Side-chain substitutions in a minibinder against a bacterial endonuclease

The target was a bacterial endonuclease, or possibly one domain of it, with this sequence: MSWSVYIILCSDDSLYTGISTDVERRFHQHQTGKGAKYFRSRQPQKIVFLDTGHCHSSAAQLEMQIKKMKRIDKARLISTRNTQVTEEK

The site combined the target's amino terminus and nearby strands with a helix and loop rich in basic residues. The binder was a helical protein of 89 residues, which began as: SLLERALRQADRAFRRADPDDLDSLENAFLGSIEGAMNELGLSESNRRRIAALATRSRRRLQERGYSVDEYREVARELIRLVAERKRAQ

All structures were computed, and every outcome reflects a prediction, with no affinity measured. In the starting model, the binder's second helix lay across the site, with Asp23 and Glu26 at the basic patch and Asn27, Leu30 and Glu34 around target Trp3. Each step altered the best design so far, called the parent sequence.

The first step combined E26D and Q62K. Binder Glu26 had formed salt bridges with target Arg25 and Arg26 and a hydrogen bond with Gln29, while Gln62, in the third helix, grazed Arg25 and Gln29. The variant ranked far worse and could not be placed reliably. Aspartate may have been too short to reach, or the lysine may have been repelled by the arginines.

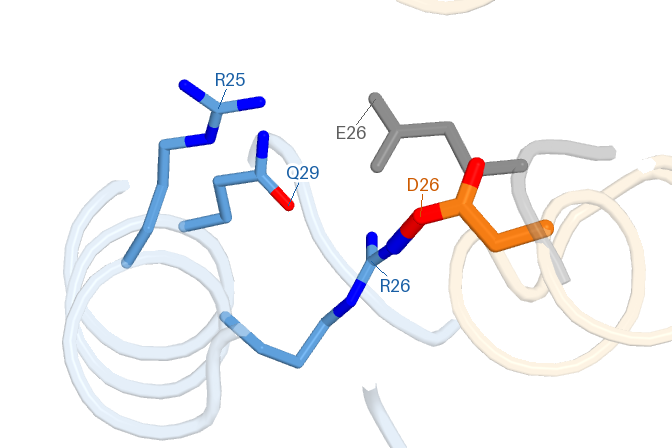
E26D beside target Arg25, Arg26 and Gln29, with the old side chain gray, the new one orange and target residues blue. Each close-up shows one of several predicted models, with close polar atoms joined by dashes; the discussion ignores those that don't recur across predictions.

Next came L22Q, G31A and Q62N. Leu22 and Gly31, both in the second helix, had only brushed the target, Leu22 at Gln29, Lys34 and Gly35, and Gly31 at Trp3 and His56. Gln62 had been similarly marginal. Computed binding went up, and this became the parent sequence. Ala31 rested against target His56 and Asn62 hydrogen-bonded to Gln29, while Gln22 stayed peripheral. Either new contact could have helped, but their effects were not separated.

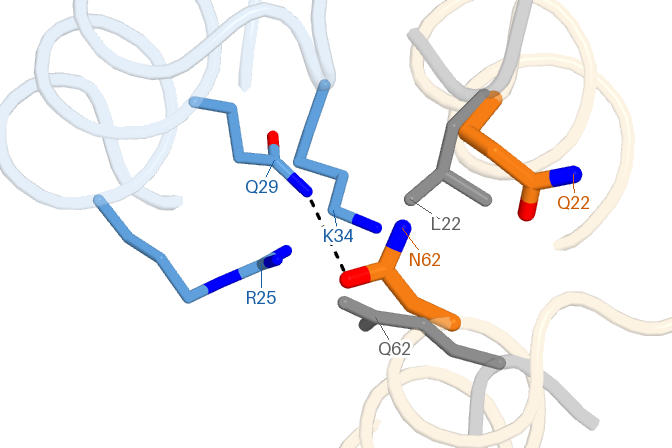
Q62N and L22Q with target Arg25, Gln29 and Lys34.

The third step introduced D18F and D21N into the loop before the second helix. Asp18 had paired with target Lys37, and Asp21 had lightly touched Gly35, Ala36 and Lys37. Computed binding fell sharply, leaving no dependable binding mode. Removing two negative charges near a lysine was a plausible cause.

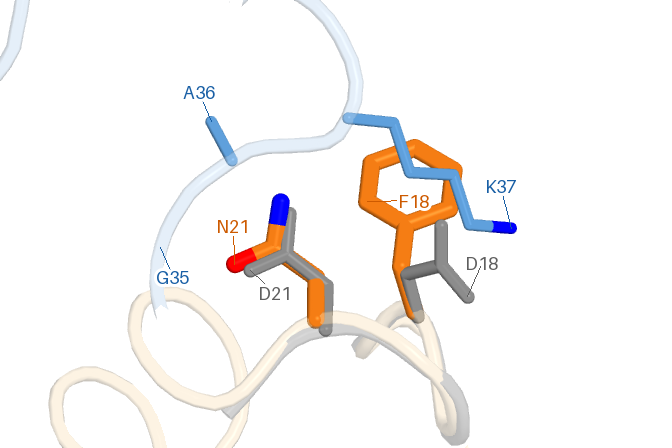
D21N and D18F overlaid on the parent pose, near target Gly35, Ala36 and Lys37.

E34I was then tried alone. Glu34, in the second helix, had hydrogen-bonded to target Trp3 and the backbone of His56. This design ranked far worse, with its position on the target uncertain. Isoleucine cannot form side-chain hydrogen bonds, so this spot appeared to need a polar partner despite the neighboring rings.

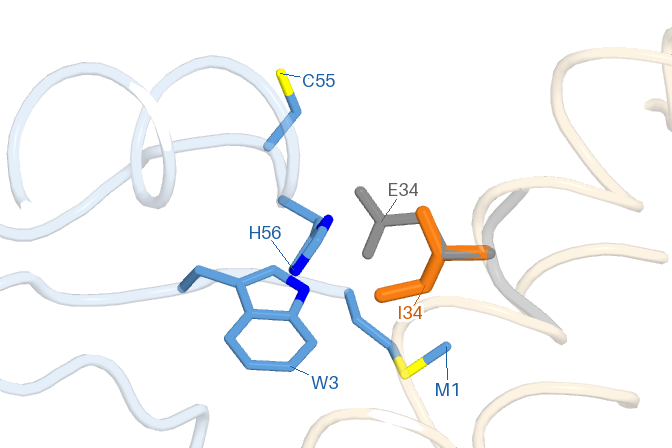
E34I overlaid on the parent pose, among target Met1, Trp3, Cys55 and His56.

The fifth step paired E34R, at that same hydrogen-bonding position, with R58N. Arg58, in the third helix, had lain against the like-charged target Arg25. A large drop in computed binding followed, and no trustworthy complex emerged. Arginine donates hydrogen bonds where glutamate accepts them, which suggested a need for an acceptor at position 34, although R58N may have contributed.

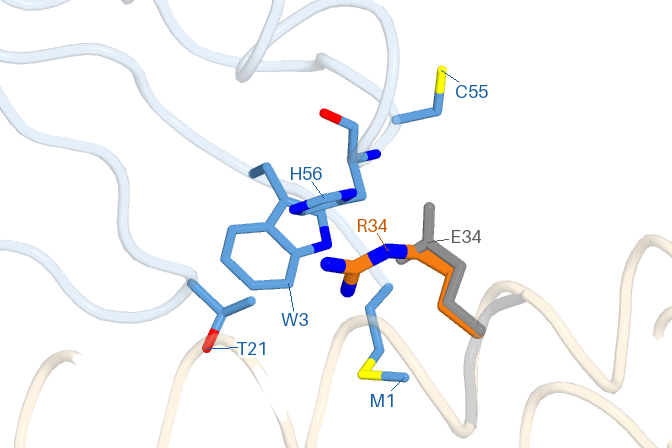
E34R overlaid on the parent pose, with target Met1, Trp3, Thr21, Cys55 and His56.

E26Q, A31S and R58T were made together, replacing the glutamate that bridged target Arg25 and Arg26, the alanine against His56 and the arginine beside Arg25. The result ranked far below the parent sequence and had no settled placement. Glutamine keeps the length of glutamate without its charge, making lost salt bridges a likely, though not isolated, cause.

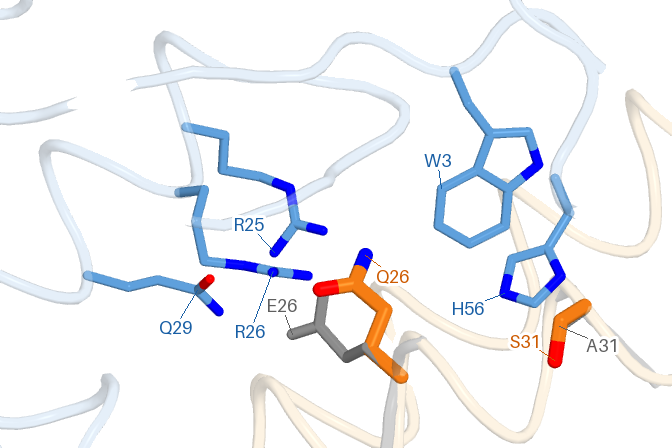
E26Q and A31S overlaid on the parent pose, with target Trp3, Arg25, Arg26, Gln29 and His56.

The seventh step was G65S, in the loop after the third helix, where glycine had made no persistent contact with the target. The variant ranked better and was carried forward. Serine had no lasting contact in this model either, so the contacts did not explain the gain.

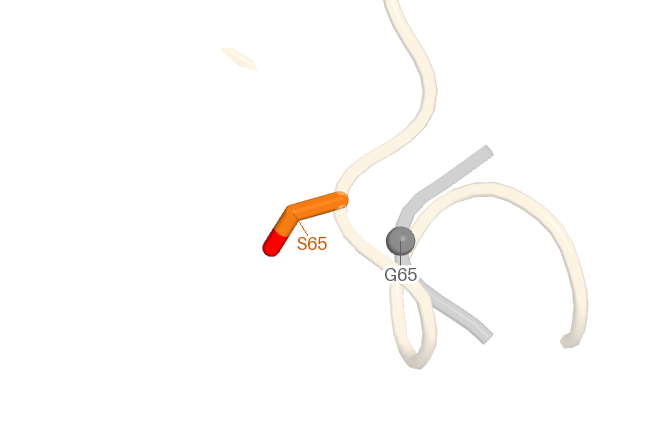
G65S, with no target residue close enough to be drawn.

D21Y, E26I and R58Q followed. By now Asp21 lay against target Ala36 and Lys37 and hydrogen-bonded to the Lys37 backbone, while Glu26 retained its salt bridges and Arg58 still adjoined Arg25. Computed binding went down steeply, with no credible pose. Exchanging two acids for bulky, uncharged residues probably suited the basic surface poorly.

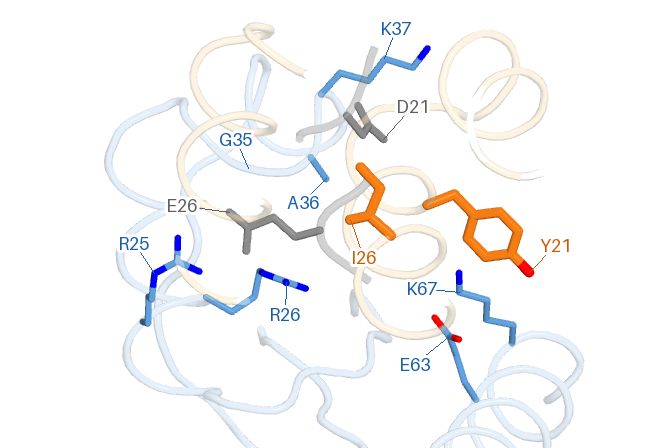
D21Y and E26I overlaid on the parent pose, with target residues including Arg25, Arg26, Ala36 and Lys37.

In the ninth step, D21T replaced the same loop aspartate, and A54R replaced a third-helix alanine that just reached target Met1. The pair ranked far worse and could not be positioned with confidence. Threonine gave up the charge near target Lys37, and arginine added bulk and positive charge near the target's amino terminus. Either might have been responsible.

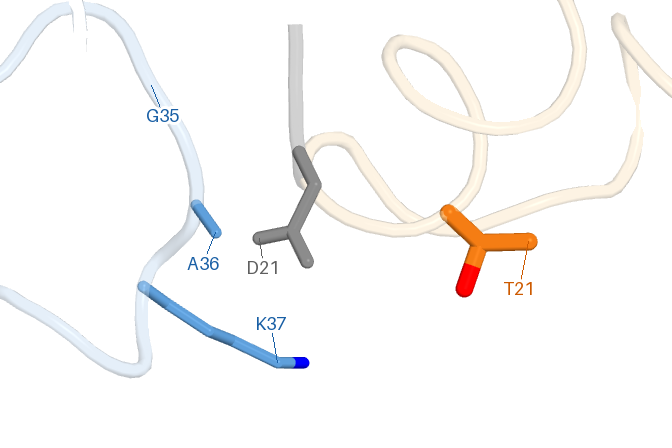
D21T overlaid on the parent pose, beside target Gly35, Ala36 and Lys37.

The tenth step joined E26S with A51S. Glu26 had engaged target Arg25, Arg26 and Gln29, whereas Ala51, in the third helix, skimmed Met1. Computed binding dropped greatly, and the arrangement of the complex was uncertain. Serine at position 26, short and neutral, presumably could not replace the salt bridges.

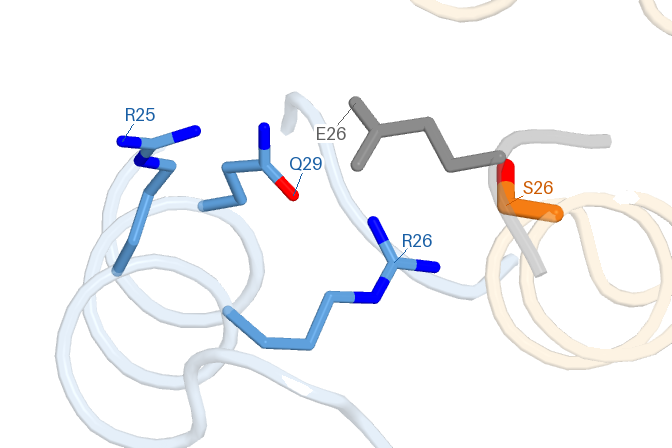
E26S with target Arg25, Arg26 and Gln29.

E26Y then changed that glutamate, with the same three partners, on its own. It ranked far worse, yielding no reliable pose. Here the loss could be assigned to position 26. Together with the aspartate, glutamine, isoleucine and serine variants, it suggested that the arginine pair required both negative charge and reach.

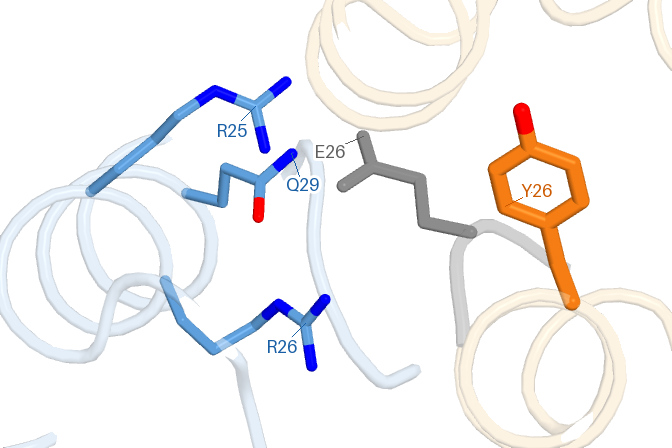
E26Y overlaid on the parent pose, facing target Arg25, Arg26 and Gln29.

The twelfth step was D23L, early in the second helix. Asp23 had nestled among target Arg26, His30, Gly35 and Ala36, hydrogen-bonding to Tyr16 and the Ala36 backbone. Computed binding went down by a wide margin, and the placement became doubtful. Leucine branches as aspartate does, but would probably have left the polar groups of this pocket unsatisfied.

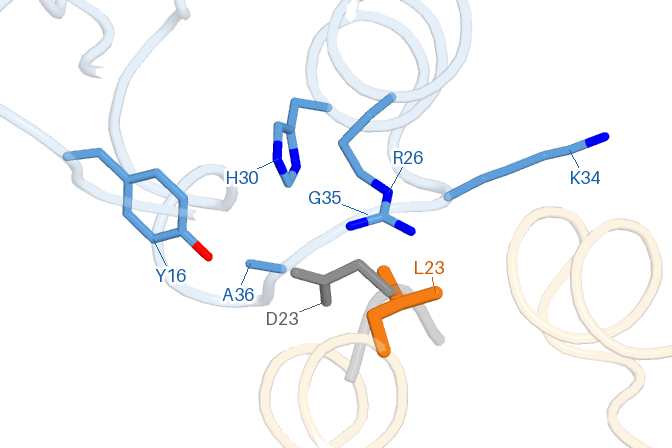
D23L overlaid on the parent pose, among target Tyr16, Arg26, His30, Lys34, Gly35 and Ala36.

A51S was next combined with R58A. Ala51 had been in faint contact with target Met1, and Arg58 had pressed against Arg25. Computed binding went up, giving a new parent sequence. Ser51 sat more firmly against Met1, and Ala58 only grazed Arg25. Binder Asp23 formed a salt bridge with target Arg26 and the binder's Glu63 made a backbone hydrogen bond to Lys34, although Asp21 lost its hold on Lys37 and Asp23 its bond to Ala36. Relief of repulsion between the arginines was a reasonable explanation, but neither substitution was tested alone. The earlier losses involving positions 51 and 58 thus more likely arose from the accompanying substitutions.

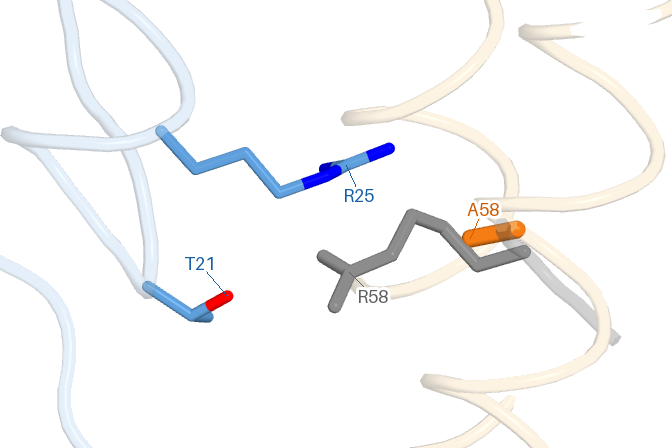
R58A near target Thr21 and Arg25.

The fourteenth step comprised A31G, R59D and N62T. Ala31 had rested on target His56. Arg59, in the third helix, had paired with target Asp22 while lying against Arg25, and Asn62 had hydrogen-bonded to Gln29 and the Lys34 backbone. Computed binding was essentially unchanged, and the parent sequence was retained. Asp59 now formed a salt bridge with Arg25, Thr62 leaned on Lys34 without those hydrogen bonds, and Gly31 made only slight contact. Binder Asp20 also paired with target Arg40. Gains and losses may have cancelled.

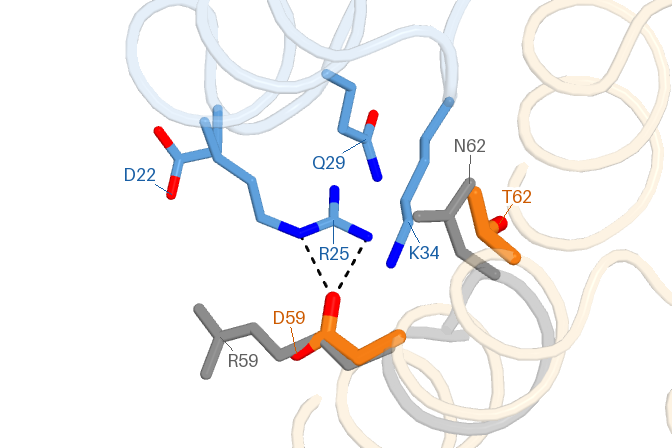
N62T and R59D with target Asp22, Arg25, Gln29 and Lys34.

N27F and L30M altered the middle of the second helix. Asn27 had lain against target Trp3 and hydrogen-bonded to Arg26 and the Ile19 backbone, while Leu30 covered Met1 and Trp3. The variant ranked far worse, without a convincing pose. Phenylalanine would have removed the hydrogen bonds and perhaps crowded the site, while the effect of methionine remained unknown.

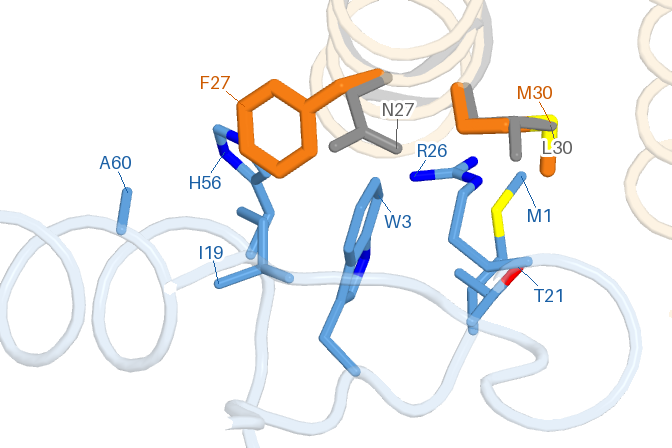
N27F and L30M overlaid on the parent pose, with target residues including Met1, Trp3, Ile19 and Arg26.

N27S alone replaced the same asparagine between target Trp3, Ile19 and Arg26. Computed binding fell heavily, and no well-defined complex was obtained. Since a small polar residue also fared poorly, the site probably depended on the reach of the amide and its ability to both donate and accept hydrogen bonds.

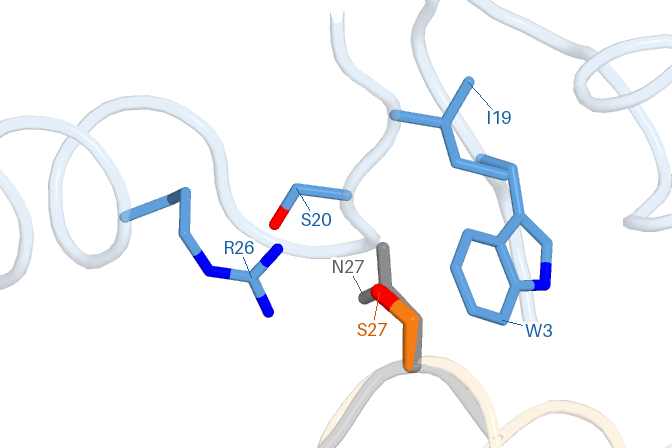
N27S overlaid on the parent pose, near target Trp3, Ile19, Ser20 and Arg26.

The best design overall came from the thirteenth step and carried L22Q, G31A, A51S, R58A, Q62N and G65S. It ranked far better than the start, with a confidently predicted interface in which Ser65 now hydrogen-bonded to target Lys34. Its sequence was: SLLERALRQADRAFRRADPDDQDSLENAFLASIEGAMNELGLSESNRRRISALATRSARRLNERSYSVDEYREVARELIRLVAERKRAQ

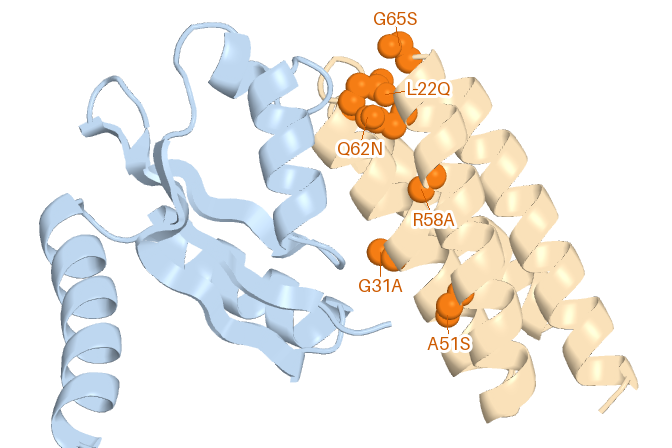
The final complex, with the target pale blue, the binder pale orange and side chains that differ from the start as orange spheres.

The predictions favored an interface carried by polar residues of the binder's second helix: Asp23 in the pocket by target Tyr16 and Arg26, Glu26 against Arg25 and Arg26, Asn27 at the Ile19 backbone, and Glu34 at Trp3 and His56. Each appeared to need its particular length and polar group. Leu30 supplied nonpolar cover for target Met1 and Trp3, and the loop acids Asp18 and Asp21 seemed worth keeping near Lys37, though none of these three was varied alone.

The gains came around this core, in designs with small side chains at binder positions 31, 51 and 58, asparagine at 62 and serine at 65, and only the last was tested in isolation. The predictions argued against placing hydrophobic residues at the core's polar positions, shortening Asn27 or removing the charge of Glu26 and, more tentatively, against keeping an arginine at position 58 beside target Arg25.